Scientist: The target is the zinc finger DksA/TraR C4-type domain-containing protein from Intrasporangiaceae.

Target sequence: MTLPVVSPRRETTTALADQLSALENTLQVQLDTLPFASEDGVAVAHRANVENNLQEVRLALRLHAEGRYGTCIRCADPIAGVRLEVRPWATRCVRCADRFGW

Starting nanobody, numbered sequentially along the chain: QVQLVESGGGSVQPGESLRLSCQASGRLSDITSMAWYRQAPGKQRELVARIESDGSTEYGDSAWGRFTISRDNTRNTVYLQMTSLNVEDTAVYYCNGKLKLPGYKGYLLGYWGRGTQVTVSS

Predicted complex (target, then binder):
Amino acid sequence: MTLPVVSPRRETTTALADQLSALENTLQVQLDTLPFASEDGVAVAHRANVENNLQEVRLALRLHAEGRYGTCIRCADPIAGVRLEVRPWATRCVRCADRFGW
Amino acid sequence: QVQLVESGGGSVQPGESLRLSCQASGRLSDITSMAWYRQAPGKQRELVARIESDGSTEYGDSAWGRFTISRDNTRNTVYLQMTSLNVEDTAVYYCNGKLKLPGYKGYLLGYWGRGTQVTVSS
């Protein structure tokens, strides 16, 4: 009888999912307080920033649930740990992200 | 909350100079990195220049020797000095910043300005 080897899950990845979910909620609350439409270009840009950041956090949560967290979605290289420390919702490595500004 | 507002865009002729400004409306200590990107019609957005809080800079290929990024912490403003402009520099120029998030240890959130149009034509 051969048992599969089950690697222990990292405690930090579980705590990470909780932190990302808290950030998701924070950004959703911010978005809920913003007007749906404005003719002020600064206000439009602000709402877009909140929406774009929320979308990336949601993507990072999805990738984490799929076991793909920490791998650049553009080039498949590992995302540097120092980048994930300051941007745990990063879905691209620094090089790929530089084209898009994160 | 911090917002980034670009100014200084406009129409100029080839060979002329233009200075763009990006003013942060929040606390500058909450911004660790600021950059200029541009997007010409039909092209992908590209890095023009970046400046870190320690003053170090990085330039994209499009800026090669013609553009200078600088930071004035007393005015919460980052500048892009553009010289020897040509038609290929026509684009919307966007300011981008990495903002510290209150209540989250060490996290940096990306933030974009609305953009400012630069048009170079004779």
């Amino acid at each position: 009888m051969t048992l599969p080897v089950v690697s222990p899950r990292r405690e930090t990845t579980t705590a990470l999912a909780d932190q990302l979910s808290a950030l998701e909620n924070t950004l959703q609350v911010q978005l809920d307080t913003l007007p749906f439409a404005s003719e002020d270009g600064v206000a439009v840009a602000h709402r877009a920033n909140v929406e774009n950041n929320l979308q990336e956090v949601r993507l990072a949560l999805r990738l984490h649930a799929e076991g793909r967290y920490g791998t650049c979605i553009r080039c498949a290289d590992p995302i540097a740990g120092v980048r994930l420390e300051v941007r745990p919702w990063a879905t691209r490595c620094v090089r790929c992200a530089d084209r898009f500004g994160w | 909350q911090v917002q980034l507002v670009e100014s200084g865009g406009g129409s100029v002729q080839p060979g002329e100079s233009l200075r763009l400004s990006c003013q942060a409306s929040g606390r500058l200590s909450d911004i660790t990195s600021m950059a200029w990107y541009r997007q010409a019609p039909g092209k992908q957005r590209e890095l023009v220049a970046r400046i870190e809080s320690d003053g170090s800079t990085e330039y994209g290929d499009s800026a090669w020797g013609r553009f200078t990024i600088s930071r004035d912490n007393t005015r919460n403003t980052v500048y892009l000095q553009m010289t020897s402009l040509n038609v290929e520099d026509t684009a919307v120029y966007y300011c981008n910043g990495k903002l510290k998030l209150p209540g989250y240890k060490g996290y940096l959130l990306g933030y974009w300005g609305r953009g400012t149009q630069v048009t170079v034509s004779s």

Colleague: All structures and outcomes here are computed rather than measured, so real binding may differ.

Scientist: What does Gly110Ile do, in the nanobody's CDR3 loop?

Colleague: It ranks better and becomes the current lead. Glycine offers only a backbone hydrogen bond to target Asn53. Isoleucine keeps that and rests against target Arg87 and Trp102, so its hydrophobic side chain probably fills vacant space. Framework Gln44 and Arg45 also gain contact with target Phe100.

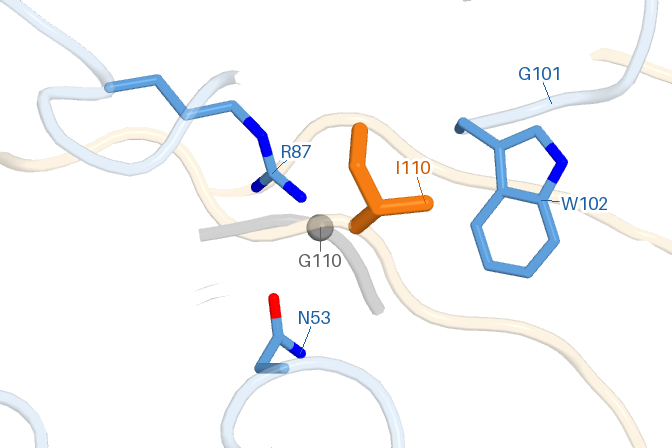
Gly110Ile near target Asn53, Arg87, Gly101 and Trp102, with the old side chain gray, the new one orange and target residues blue. The close-ups each come from a single predicted structure, whose polar contacts are dashed; the description keeps to bonds found in a majority of the models.

Scientist: And Tyr107Ile with Leu109Phe, also in CDR3?

Colleague: That candidate ranks far worse. In the lead, Tyr107 hydrogen-bonds to target Gln19 and lies against Val86, Pro88 and Trp89, while Leu109 meets the same tryptophan. The model cannot place the altered nanobody reliably, so neither change can be singled out.

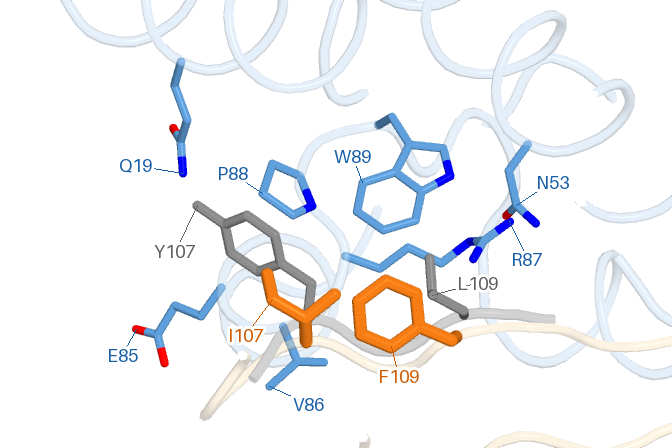
Tyr107Ile and Leu109Phe overlaid on the lead, near target Gln19, Val86, Pro88 and Trp89.

Scientist: What about Tyr107Phe with Leu108Glu?

Colleague: The pair comes out ahead in the prediction and is now the current lead. Phenylalanine gives up the hydrogen bond to target Gln19 but still touches it, along with Val86, Pro88 and Trp89. The hydroxyl therefore seems dispensable on this largely nonpolar patch. Glu108 does what leucine did, touching target Val86 and hydrogen-bonding through its backbone to Val86 and Arg87. Binder Leu109 also reaches target Asn53, while binder Lys98 nears the similarly charged target Arg83. The contacts don't reveal which change helps.

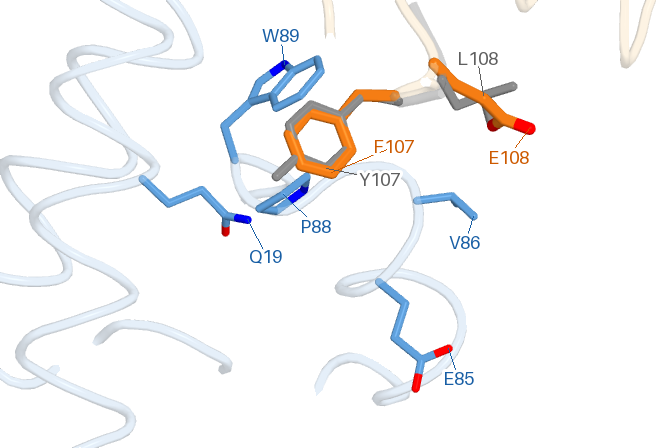
Tyr107Phe and Leu108Glu beside target Gln19, Glu85, Val86, Pro88 and Trp89.

Scientist: How does Glu108Gly fare?

Colleague: Computed binding goes down sharply. The backbone bond to target Arg87 survives, but both the bond and the packing with Val86 disappear. Binder Tyr104 also loses target Leu27, and binder Tyr111 no longer rests on target His46. Glycine's flexibility may loosen a stretch that leucine and glutamate both hold in place.

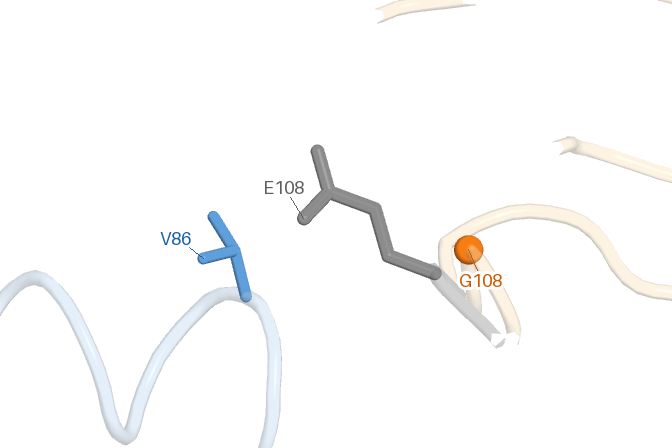
Glu108Gly next to target Val86.

Scientist: Suppose the lead takes Phe107Ser and Tyr111His.

Colleague: It is much less likely to bind, by the model, and has no dependable placement. Serine is too small to cover the Phe107 patch. Histidine shortens the ring that hydrogen-bonds to target His46 and leans on His46 and Asn49. Either loss could matter.

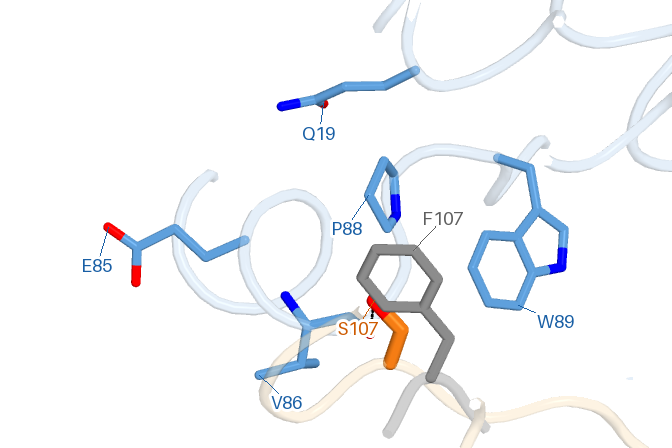
Phe107Ser with target Gln19, Glu85, Val86, Pro88 and Trp89.

Scientist: And Phe107Tyr together with Leu109Lys?

Colleague: They rank far worse, and the nanobody docks differently. Tyr107 leaves the patch for target Arg58, Leu59, Arg62 and Trp102. Lys109 abandons target Asn53 and Trp89, forming a salt bridge with Glu56 but lying near positive Arg92. Since tyrosine fits the original site in earlier leads, I suspect the charge replacing a hydrophobic leucine, though it isn't tested alone.

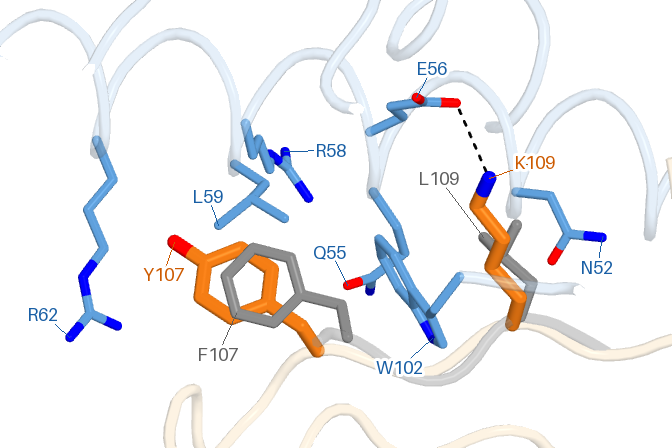
Phe107Tyr and Leu109Lys in superimposed designs, near target Glu56, Arg58, Leu59, Arg62 and Trp102.

Scientist: What happens with Glu108Asp and Ile110Gly?

Colleague: The candidate falls far behind in the prediction, with no trustworthy docking. Glycine removes the side chain that meets target Arg87 and Trp102, and aspartate keeps the charge but has less reach toward target Val86. The starting design docks with Gly110, so that reversal may not be the whole explanation.

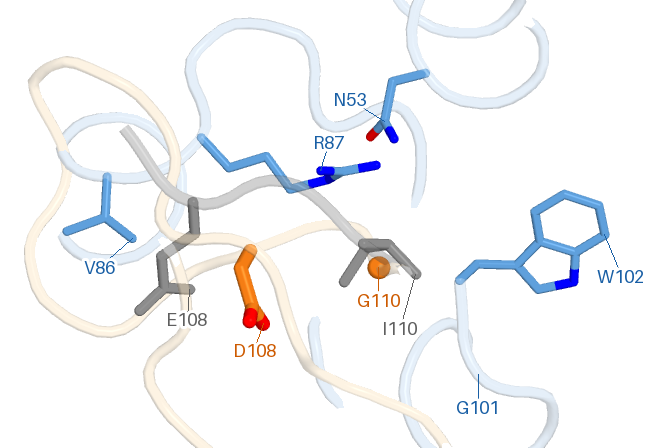
Glu108Asp and Ile110Gly overlaid on the lead, near target Asn53, Val86, Arg87 and Trp102.

Scientist: What about Asn96Val, at the base of CDR3?

Colleague: It is predicted to weaken binding greatly. Asparagine hydrogen-bonds to the backbone of target Gly101, which valine's side chain cannot do. Valine touches target Trp102 instead, but binder Tyr37 and Arg50 lose backbone bonds to target Gly101 and Asp98, respectively. Asn96 appears to support a polar network holding the target's C-terminal end.

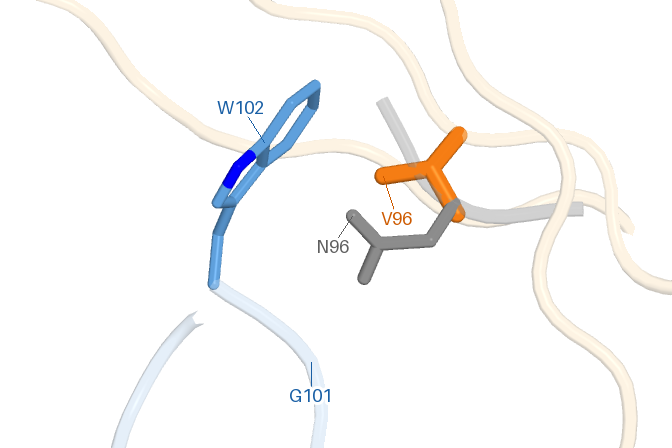
Asn96Val beside target Gly101 and Trp102.

Scientist: How do Arg50Asn, in CDR2, and Leu109Val do?

Colleague: They rank far worse, leaving the binding position uncertain. Arg50 forms a salt bridge with target Asp98 and hydrogen-bonds to its backbone, whereas asparagine is shorter and uncharged. Valine has less reach than leucine toward target Asn53 and Trp89. Both are plausible costs.

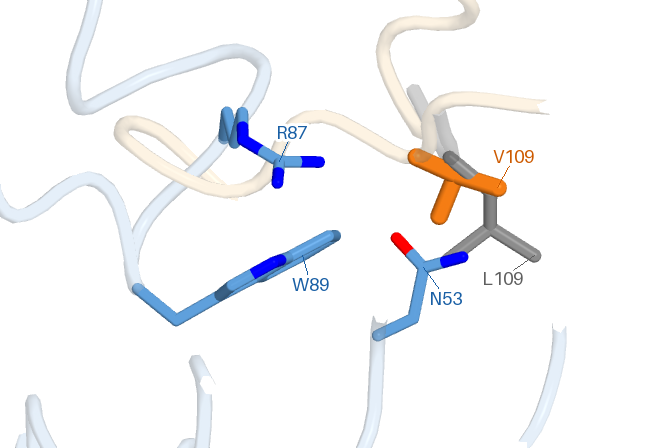
Leu109Val overlaid on the lead, with target Asn53, Arg87 and Trp89.

Scientist: What does Phe107Ile do by itself?

Colleague: Computed binding drops steeply. Isoleucine still touches target Pro88 and Trp89 but loses Gln19 and Val86. Being hydrophobic is apparently not enough, as this patch seems to need the broad, flat ring that phenylalanine and tyrosine share.

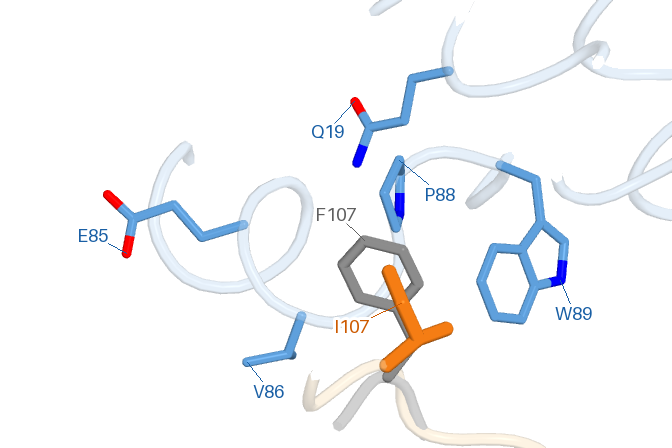
Phe107Ile among target Gln19, Glu85, Val86, Pro88 and Trp89.

Scientist: And Leu101Arg with Leu109Phe, both in CDR3?

Colleague: That comes out behind in the prediction. Leu101 has no consistent target contact, and arginine only grazes target Gln30. Phe109 keeps target Trp89 but loses Asn53, and neighboring binder Ile110 loses its backbone bond to Asn53. The larger ring may displace the loop, though the arginine could contribute too.

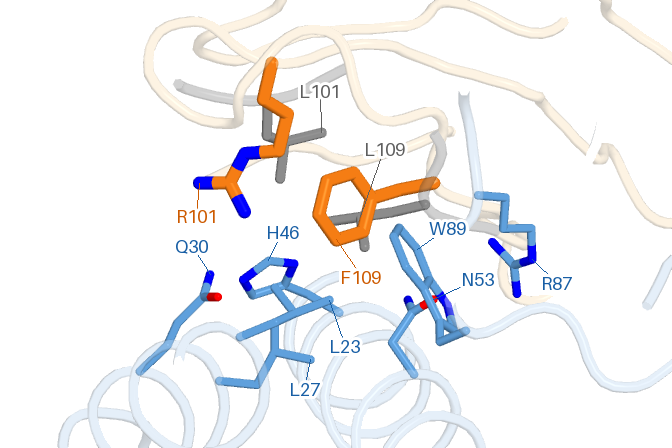
Leu101Arg and Leu109Phe with target Gln30, Asn53, Arg87 and Trp89.

Scientist: What comes of Glu108Phe plus Ile110Gln?

Colleague: By the model, the nanobody is far less likely to bind, and it shifts on the target. Phe108 lies against target Arg87 but lacks the backbone bonds to Val86 and Arg87. Gln110 retains target Asn53 and Trp102 while trading Arg87 for Gly101. Binder Tyr37 also lets go of target Asp98. The new contacts seem a poor exchange for those hydrogen bonds, whichever change is responsible.

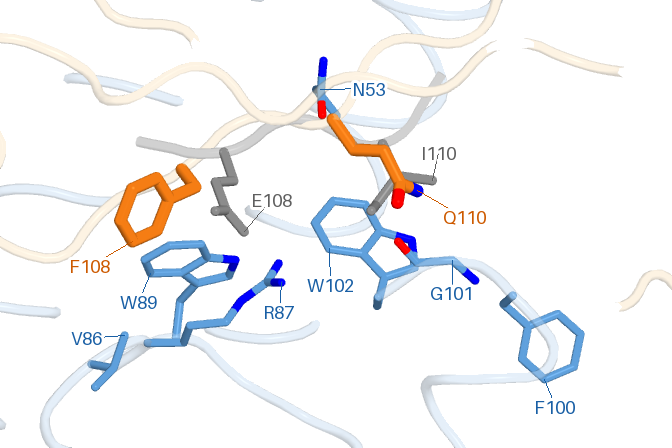
Glu108Phe and Ile110Gln near target Asn53, Val86, Arg87, Gly101 and Trp102.

Scientist: How about Asn96Gln with Phe107Ser?

Colleague: This candidate ranks far worse, and the model settles on no convincing arrangement. Glutamine keeps the amide, but its extra length may spoil the bond to target Gly101. Serine again removes the ring from the target's Val86, Pro88 and Trp89 patch, so glutamine's own effect stays unknown.

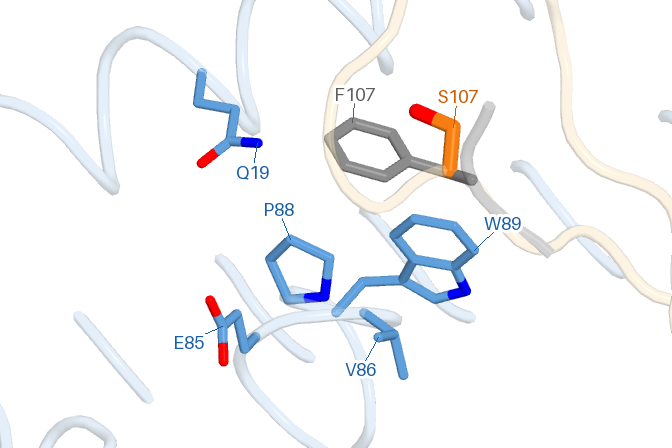
Phe107Ser shown against target Gln19, Glu85, Val86, Pro88 and Trp89.

Scientist: And Arg50Gly with Leu109Gln?

Colleague: Together they are predicted to weaken binding severely, with no reliable complex to inspect. Glycine cannot form the salt bridge to target Asp98, and glutamine puts a polar group where leucine meets target Trp89. Their separate costs are unresolved.

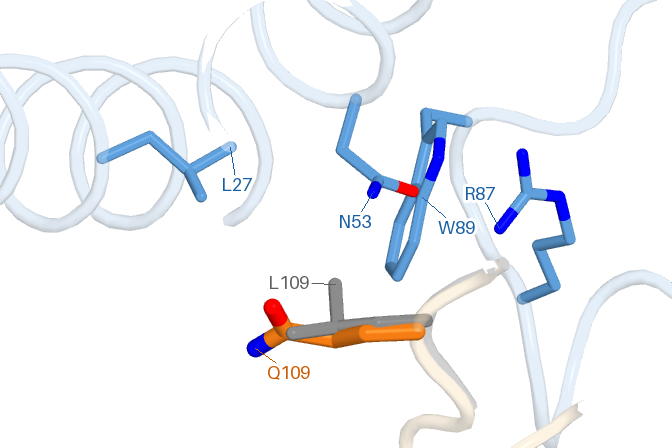
Leu109Gln overlaid on the lead, near target Leu27, Asn53, Arg87 and Trp89.

Scientist: What do Arg50Lys and Asn96Ser give?

Colleague: A large fall in computed binding, with a shifted nanobody. Lysine preserves the salt bridge to target Asp98 but not arginine's backbone bond or packing there. Serine makes no lasting contact in place of the bond to target Gly101. Binder Tyr37 loses its bond to Gly101 too, and binder Lys98 loses its salt bridge to target Asp98. Keeping charge and polarity seems insufficient without the matching geometry.

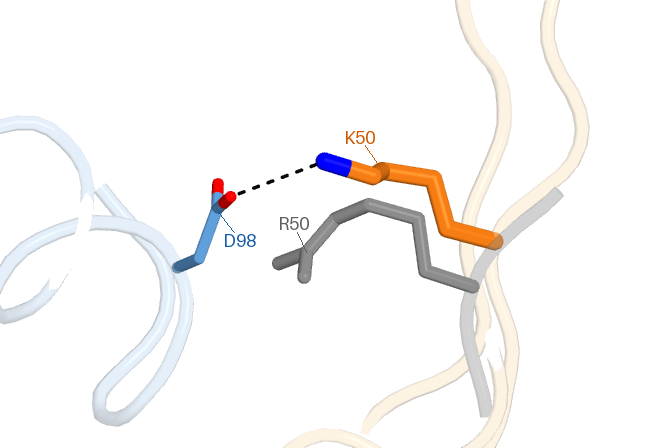
Arg50Lys beside target Asp98.

Scientist: What about Asn96Gly alone?

Colleague: It ends up far behind in the prediction. The bond to target Gly101 goes, and glycine merely brushes target Trp102. Binder Tyr37 loses target Asp98 and binder Gln44 loses target Phe100, despite some new contacts elsewhere. Like valine, glycine lacks the amide, which supports the idea that this group steadies the surrounding network.

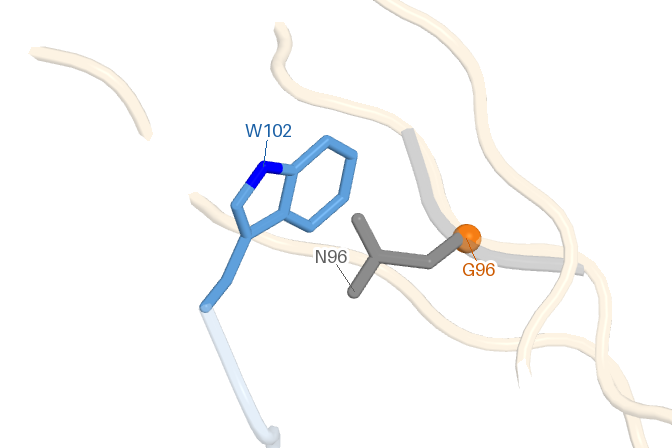
Asn96Gly in superimposed designs, beside target Trp102.

Scientist: How does Tyr104Asp, in the middle of CDR3, turn out?

Colleague: It ranks far worse. Tyrosine lies along a target helix at Leu23, Thr26 and Leu27, whereas aspartate finds no steady partner. The nanobody shifts, and its Leu109 and Tyr111 lose packing on target Asn53 and His46. A short, charged side chain is probably a poor match for that leucine-rich surface.

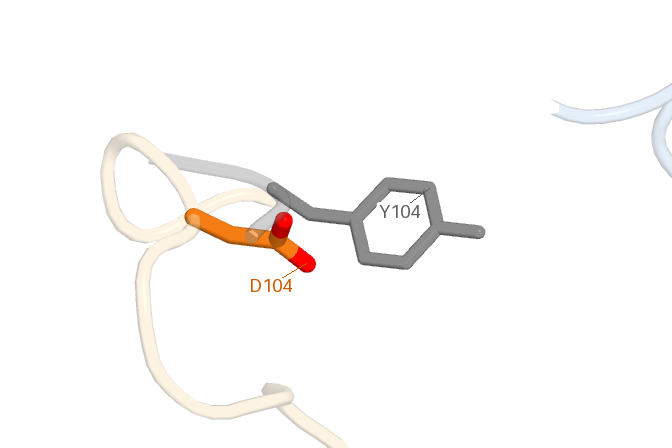
Tyr104Asp in superimposed designs, with no target residue close enough to draw.

Scientist: And its neighbor, Gly103Ser?

Colleague: The model makes binding much less likely. Glycine only skims target Thr26, and serine has no regular contact, yet the nanobody moves and its Tyr37 stops packing against target Asp98. Such slight contact doesn't explain the result. The loop may need a backbone shape that glycine adopts more easily.

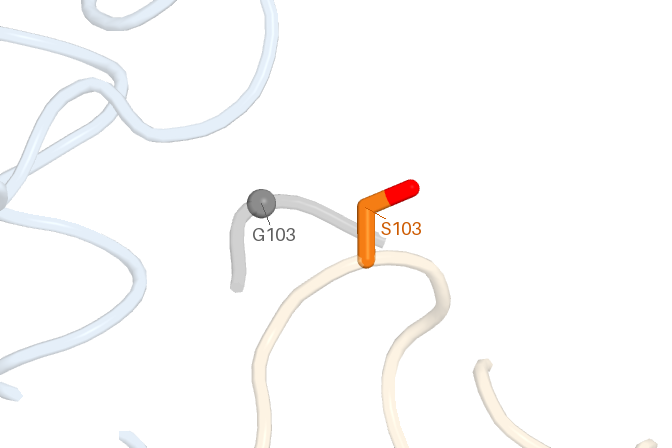
Gly103Ser in superimposed designs, with no target residue near enough to show.

Scientist: Which design is best overall?

Colleague: The one carrying Gly110Ile, Tyr107Phe and Leu108Glu. It ranks far better than the start, and its interface is predicted with confidence.

Final sequence: QVQLVESGGGSVQPGESLRLSCQASGRLSDITSMAWYRQAPGKQRELVARIESDGSTEYGDSAWGRFTISRDNTRNTVYLQMTSLNVEDTAVYYCNGKLKLPGYKGFELIYWGRGTQVTVSS

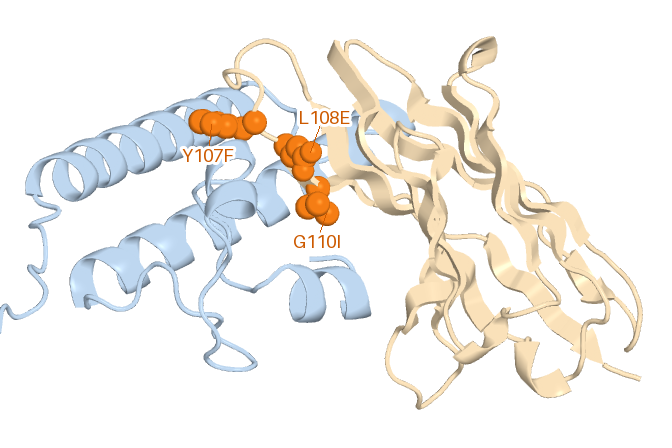
The whole final complex, with the target pale blue, the binder pale orange and side chains that differ from the start as orange spheres.

Scientist: So what does this target want from a binder?

Colleague: The predictions favor aromatic rings in CDR3: one at 107 over target Val86, Pro88 and Trp89, and Tyr104 along target Leu23, Thr26 and Leu27. They favor hydrophobic isoleucine at 110 against target Arg87 and Trp102. Position 108 needs to preserve its backbone bonds to target Val86 and Arg87, as glutamate and leucine do.

At the target's C-terminal end, they favor binder Asn96 bonding to target Gly101, supported by framework Tyr37. Arg50 at target Asp98, Leu109 at target Trp89 and Tyr111 at target His46 also look worth keeping, although they are only altered in pairs.

The predictions argue against shrinking the rings at 104 or 107, removing the amide at 96, putting glycine at 108 or replacing Gly103 with serine. New contacts elsewhere do not appear to make up for losing these anchors.